# Fitting a nanobody to a DUF4431 domain-containing protein

This site on a DUF4431 domain-containing protein from Photorhabdus posed a mixed chemical problem. Positively charged arginines lay near aromatic rings, a strand offering backbone hydrogen bonds, and a nonpolar patch bordered by glutamates.

Target sequence: MYRRIAAGKTTEHCHEEGQKVTLDGTLLRITYSGPPNYENVENGDIPETYWVLQPDKTIGCAKGAPEWGERNFMQLVVQSKFYNEYRSLVGHRVSVTGTIMYARSGHHHTPIMLETQRIEAVK

Starting nanobody: QVQLVETGGGLVQAGGSLRLSCAASGNISSIEDMGWFRQAPGKQRELVAAIIDRRTPLYADSVKGRFTISRDNTKGSVYLQMNSLKPEDTAVYYCAAVDEGSFLSEDSYWGRGTQVTVSS

This is the structural model for those sequences.
């Protein structure tokens, strides 16, 4: 990391929006509650299902990202034409190459996301 | 492209039953989630039931115990067995499908709907 931060609560591994990264973890398909309330599908909220990365390394900091959402996962933005190519990797360990993207709406269920360029199996 | 066609709607007396069917055609191999939504006059469209991850059912509280959703993943068909129907179940019922994301997104697929009318 170019910038060194000496403050006591700052983590050593920060992800900035627009940063290209390759991260290892588990590829999951998770159903979240969507509009209108983003609370509970049984009360009428629409289910939303996204691929997420559960990274091997804890996400340390992302000072521009919102404080809401599922902090232990990174929601993936995957072009629709690639879902069939990657579908067999769901539930397995993967390496994801992509660009860091911060959540901006209720449809973004993790504060830090990846605009996905490639997903590969990891032994 | 995926096309969805609903059948099985109609007029039924309160307490009766109907079975809705949704046939999917086209590039259906990527469809992971399918479901039924309904819209009554003057109301917003609402979830009735969905099958998530090809197998996990979800139900709105208003229909639990009365409606059963099922899916034939080979045919890409989804069904809604509706028992103990009430006048408040009167609505146009829509079949919907997604491979990823929200049922309300631009990438979701919807049928044209089938009318269900429950007379008291």
């Amino acid at each position: 990391m170019y910038r060194r931060i000496a403050a006591g609560k700052t983590t050593e591994h920060c992800h900035e929006e627009g940063q290209k990264v390759t991260l290892d973890g588990t590829l999951l398909r998770i159903t979240y509650s969507g509009p209108p309330n983003y609370e509970n599908v049984e009360n009428g909220d629409i289910p939303e299902t996204y691929w997420v990365l559960q990274p091997d390394k804890t996400i340390g900091c992302a000072k521009g990202a919102p404080e809401w959402g599922e902090r232990n996962f990174m929601q993936l933005v995957v072009q629709s034409k690639f879902y069939n190519e990657y579908r067999s990797l769901v539930g397995h360990r993967v390496s994801v190459t992509g660009t860091i993207m911060y959540a901006r709406s209720g449809h973004h269920h993790t504060p830090i996301m990846l605009e996905t360029q490639r997903i590969e199996a990891v032994k | 492209q995926v096309q969805l066609v609903e059948t099985g709607g109609g007029l039924v007396q309160a307490g009766g039953s109907l079975r809705l069917s949704c046939a999917a055609s086209g590039n259906i191999s990527s469809i992971e989630d399918m479901g039924w939504f309904r819209q009554a006059p003057g109301k917003q469209r609402e979830l009735v039931a969905a099958i998530i991850d090809r197998r996990t059912p979800l139900y709105a509280d208003s229909v639990k115990g009365r409606f059963t959703i099922s899916r034939d993943n080979t045919k890409g068909s989804v069904y809604l067995q509706m028992n103990s129907l009430k006048p408040e179940d009167t609505a146009v019922y829509y079949c919907a499908a997604v491979d990823e994301g929200s049922f309300l997104s631009e990438d979701s697929y919807w049928g044209r709907g089938t009318q269900v009318t429950v007379s008291s």

All structures and binding outcomes here were computer predictions, not measurements. Target residues are labelled as such, and all others belong to the binder.

Initially, D33, D53 and E100, from the binding loops CDR1, CDR2 and CDR3 respectively, formed salt bridges with target R29, while E32 paired with target R87. Framework F37 and L47, with CDR3's F103 and L104, covered target P35, V41, I46 and P47. Each design was compared with the parent sequence, meaning the best so far.

## The loops around target R29

Design 1, E32D/E100G, was predicted to hold the target better. The shorter D32 kept the salt bridge to target R87. Glycine gave up a salt bridge but hydrogen-bonded through its backbone to target R29 and W51, perhaps because the loop could settle closer. Both mutations entered the parent sequence.

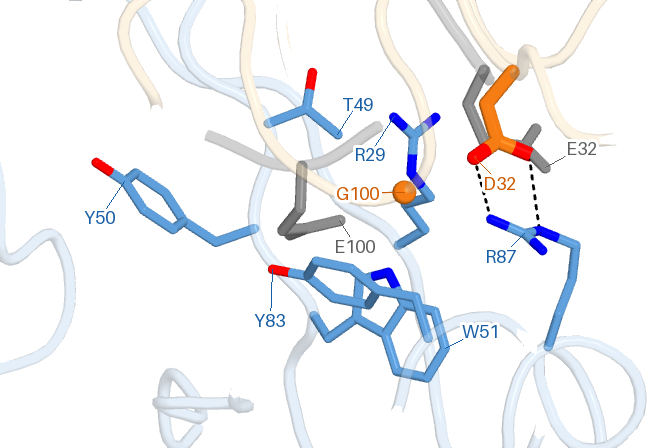
E32D/E100G near target R29, W51 and R87, with old side chains gray, new ones orange and target residues blue. The close-ups each come from a single predicted structure, whose polar contacts are dashed; only those that persist from model to model count as bonds in the text.

For design 2, D53F/G101R/L104I, predicted binding deteriorated sharply. No reliable pose emerged, leaving the cause uncertain. D53 and the G101 backbone had both engaged target R29, so removing an acid and adding a positive charge there was plausibly unfavorable.

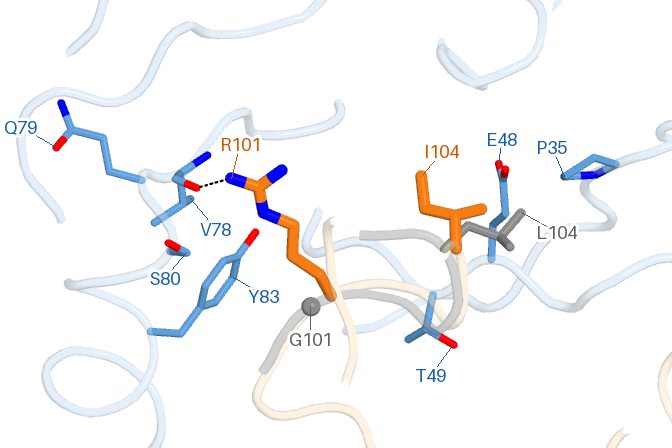
G101R and L104I with target P35, E48 and Y83.

Design 3, D53S/F103Y, fell far short of the parent sequence in the prediction and could not be placed with confidence. Serine lacked the charge that had paired with target R29, and tyrosine added a hydroxyl to a ring that had rested on target P47.

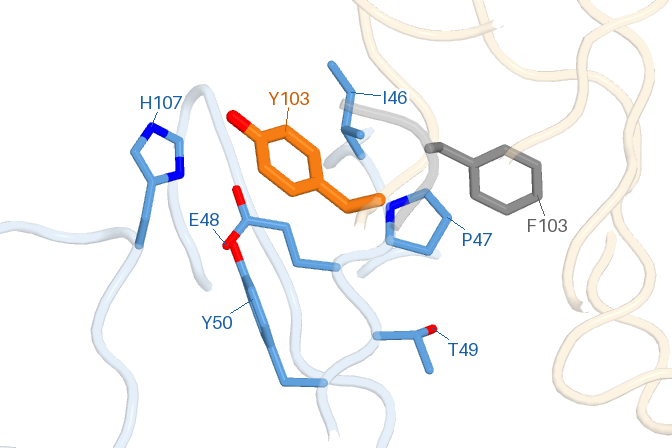
F103Y beside target I46, P47 and E48.

In design 4, D32S/G101H, the modelled interaction lost much of its strength. Its geometry was uncertain, but serine could not preserve the salt bridge to target R87, and histidine may have crowded the backbone approach to target R29.

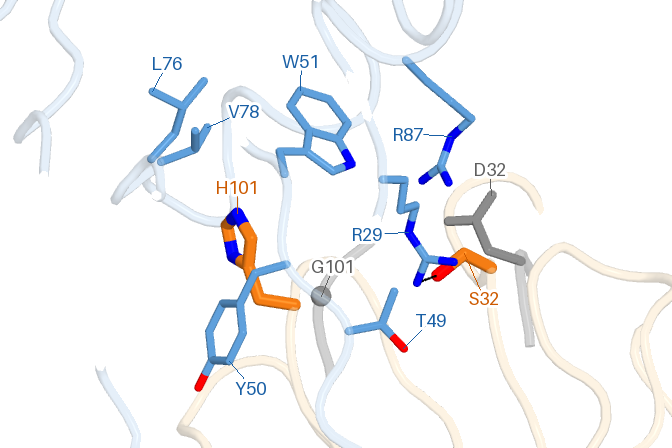
D32S/G101H near target R29, W51 and R87.

Design 5, S30D/D53L/G100A, was expected to bind far worse and gave no dependable structure. Leucine removed a charged partner of target R29. Alanine's methyl group might also have disturbed the backbone bonds from position 100 to target R29 and W51.

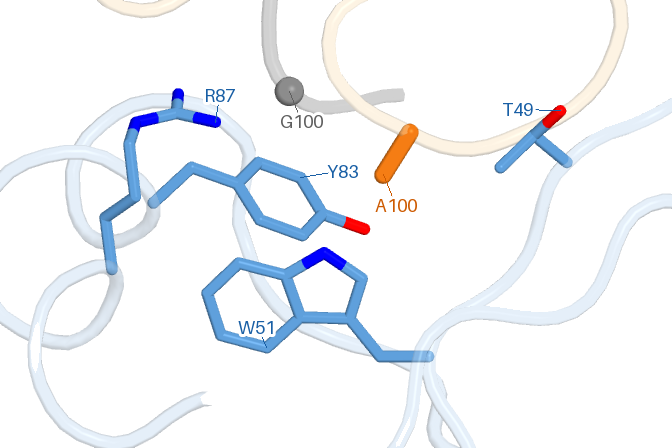
G100A among target T49, W51 and Y83.

According to the prediction, D53E/G100N made design 6 much worse at holding the target. E53 retained the salt bridge to target R29, while N100 traded glycine's backbone bonds for contacts with target Y50 and Y83. Elsewhere, L47 lost target V41 and G44, and R54 approached target R87. Weaker framework contact and repulsion between arginines may have outweighed the gains.

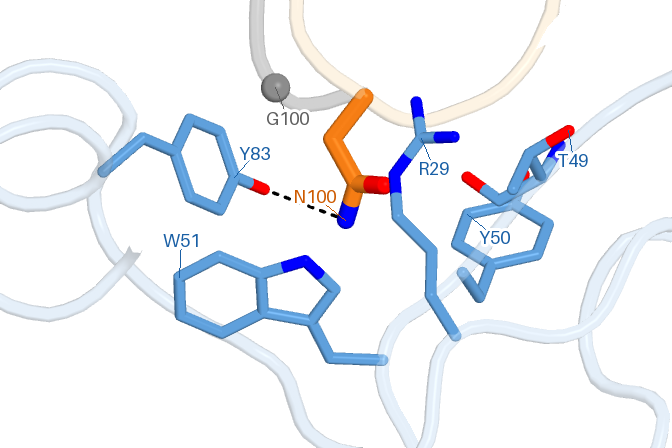
G100N near target R29, Y50 and Y83, with the old binder overlaid on the new pose.

## CDR3 and the flanks of the site

With S30E/S102H in design 7, predicted binding held about steady. In CDR1, E30 kept the backbone bond to target R87 and reached target N84. H102 hydrogen-bonded to target Y50 in place of the target T49 backbone, and G100 lost its bond to target R29. Gains and losses apparently cancelled, and neither mutation was kept.

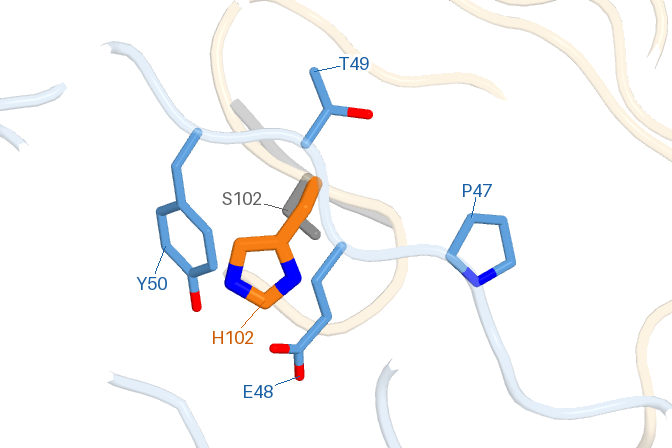
S102H alongside target E48, T49 and Y50.

Design 8, Y59K/L104G, was predicted to outbind the parent sequence and replaced it. Position 59 in CDR2 only grazed the target before and after. Glycine gave up leucine's packing against target P35 and I46, while L58 gained contact with target P47. A more flexible CDR3 may have helped, but the contacts did not clearly explain the gain.

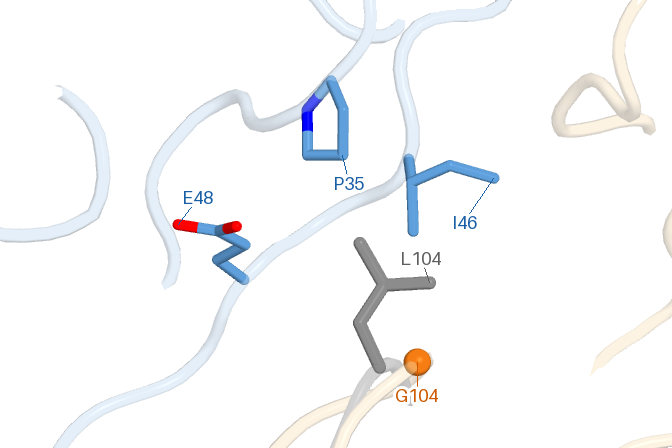
L104G near target P35, I46 and E48.

The computed interaction of design 9, S30N/V98G, weakened greatly. N30 lay against target N84 without serine's backbone bond to target R87. V98 had only brushed target R29, yet its neighbor D99 lost a salt bridge to target R87, and R54 approached that same arginine. The cost may therefore have been indirect.

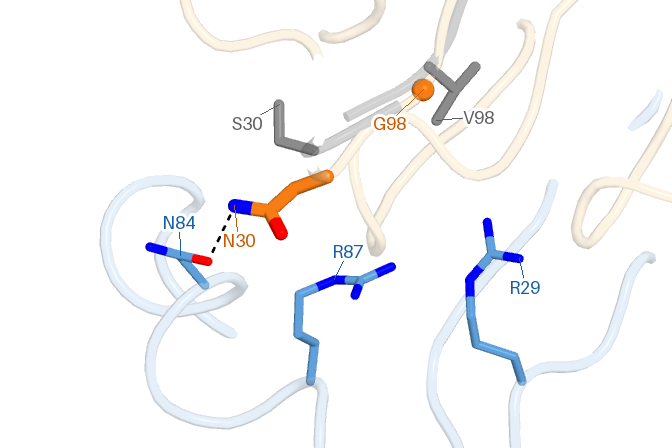
S30N/V98G with target R29, N84 and R87.

Design 10, G100W/S102T, bound far worse in the prediction, with no trustworthy pose. Tryptophan probably could not fit where glycine had approached target R29 and W51, and branched threonine may have disturbed the bond to the target T49 backbone.

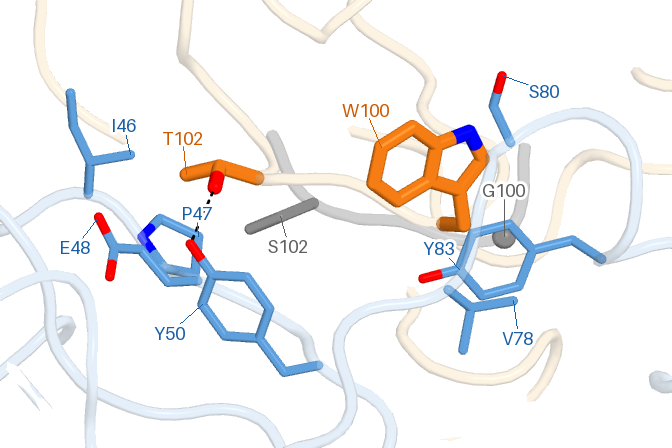
G100W/S102T near target E48, Y50 and Y83.

N27G/D53N/G100S left design 11 with a much poorer predicted hold. G27 lost a marginal contact with target N84. Neutral N53 replaced the salt bridge with hydrogen bonds to target R29 and T31, and S100 bonded to target T49 and Y83. The binder shifted, breaking the links from S30 and D32 to target R87 and from F37 to target I46. The new bonds apparently could not compensate.

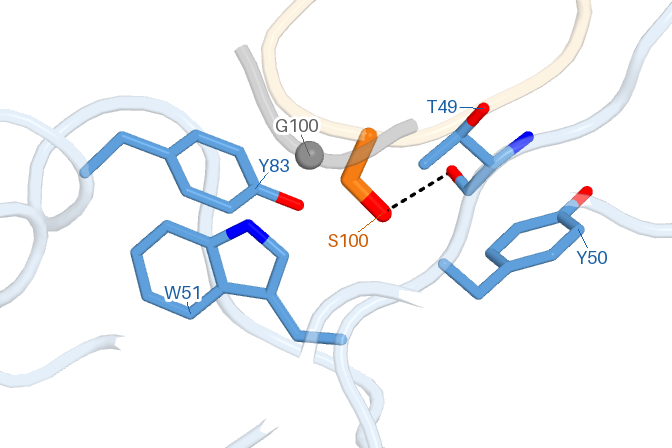
G100S near target T49, W51 and Y83, with the old binder overlaid on the new pose.

## Target R87 and the strand around target T49

For design 12, D32L/G100S, computed binding deteriorated severely, and the pose was unresolved. Leucine resembled aspartate in shape but offered no charge to target R87, while serine added bulk where the backbone had made the contacts. Either could have been responsible.

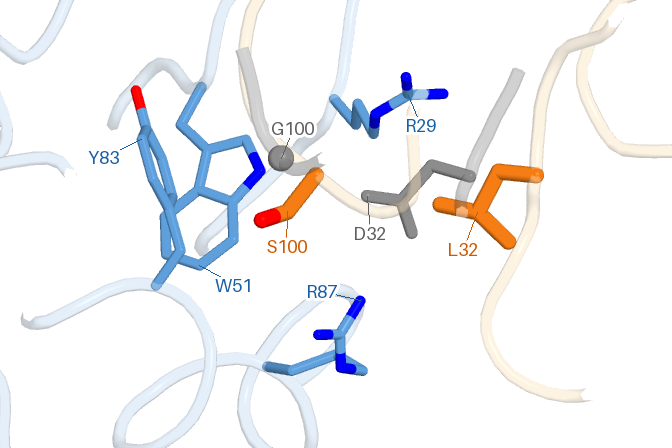
D32L/G100S among target R29, W51 and R87.

Design 13, D32W/D99S/F103K, was predicted to underperform the parent sequence by a wide margin. No credible arrangement was found. The mutations removed acidic partners of target R87 and put a charge where phenylalanine had covered target P47, all plausible costs.

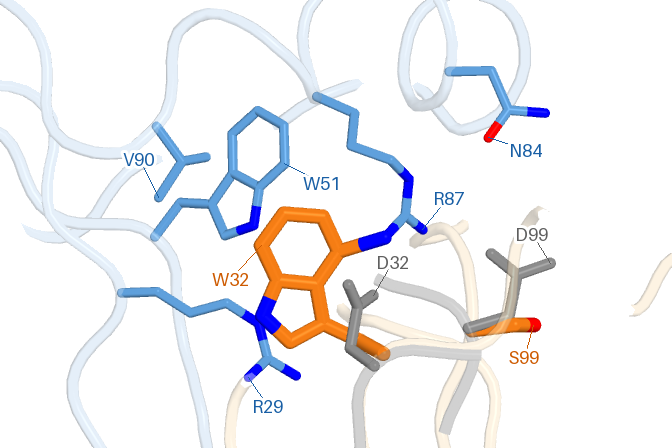
D32W and D99S near target R29, N84 and R87.

In design 14, S30A/F103S, the modelled interaction became far weaker. S103 hydrogen-bonded to the backbone of target P47 and T49, but the ring's packing was gone and the binder moved. Position 30 lost its backbone bond to target R87, D99 lost its salt bridge there, and R54 drew near. The ring may have helped hold the binder's orientation.

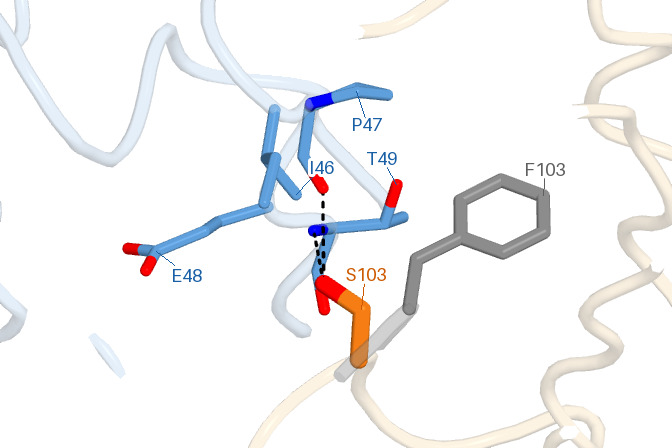
F103S beside target P47, E48 and T49.

Design 15, S30N/V98G/D99V, was expected to bind better and became the parent sequence. V99 surrendered the salt bridge and only skimmed target Y83 and R87, while G98 made no lasting contact. However, N30 engaged both target N84 and R87, D32 added a salt bridge to target R29, R45 met target I46, and S102 paired backbones with target T49. Only D99V separated this design from design 9, so it made the difference in that background, possibly by letting the loops reseat.

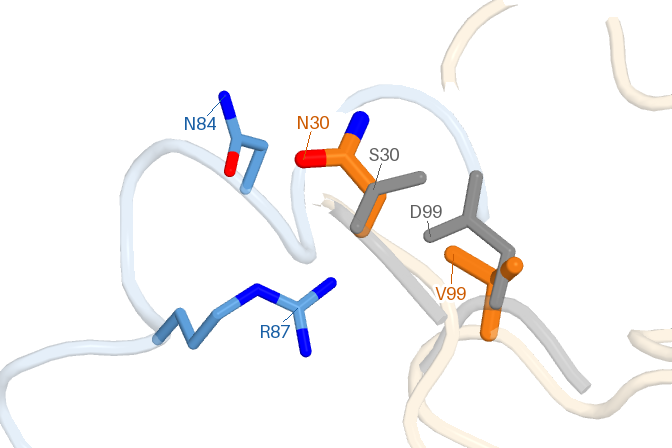
S30N and D99V beside target N84 and R87.

According to the prediction, S102D/G104R made design 16 far worse at holding the target. D102 kept the backbone pairing with target T49, but its side chain bonded to target Y50 instead. R104 exchanged glycine's backbone bond with target P47 for a salt bridge to target E48 and hydrogen bonds to target Y50 and H107. These additions apparently counted for less than the disruption, as G100 also lost target R29 and R54 neared target R87.

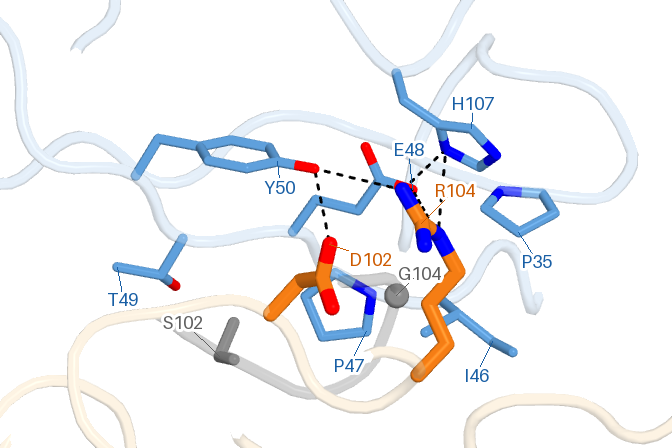
S102D/G104R with target P47, E48, Y50 and H107.

With N30Q/L58S in design 17, predicted binding dropped steeply, leaving no interpretable pose. Serine probably could not replace leucine's nonpolar contact with target V41 and P47, and the longer glutamine may have fitted poorly beside target N84.

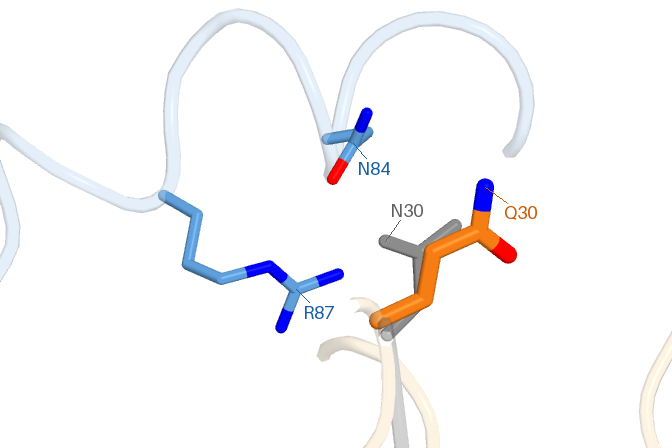
N30Q near target N84 and R87.

## The whole interface

Design 15 was the best overall, carrying S30N/E32D/Y59K/V98G/D99V/E100G/L104G. It was predicted to bind far better than the start, with moderate confidence in its interface.

Final sequence: QVQLVETGGGLVQAGGSLRLSCAASGNISNIDDMGWFRQAPGKQRELVAAIIDRRTPLKADSVKGRFTISRDNTKGSVYLQMNSLKPEDTAVYYCAAGVGGSFGSEDSYWGRGTQVTVSS

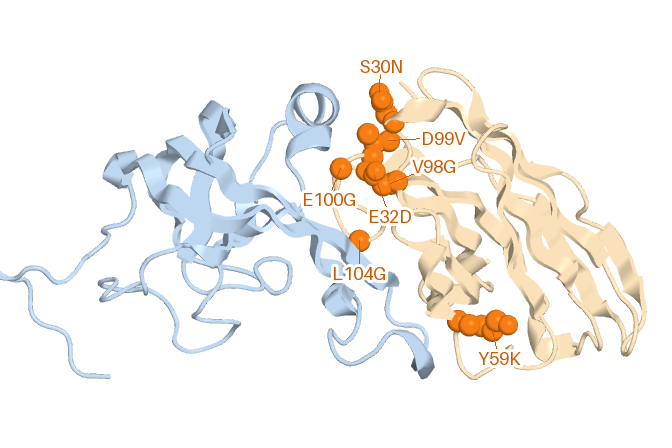
The final complex, with the target pale blue, the binder pale orange and side chains that differ from the start as orange spheres.

Because mutations came in groups, most single-position preferences remained inferences. The predictions favored aspartates at binder positions 32, 33 and 53 around target R29, with D32 also reaching target R87. They favored nonpolar F37, L47, L58 and F103 over target V41, I46 and P47. In CDR3, they favored small residues that left the backbone free to bond: G100 to target R29, and S102 and G104 to the target strand. Alongside N30 and G98, valine was preferred to aspartate at 99.

The changes to avoid, by these predictions, were losing the acid at 32, replacing D53 or F103, adding side chains to the glycines at 100 or 101, and bringing R54 toward target R87. Extra side-chain contacts did not appear to repay a disturbed backbone fit.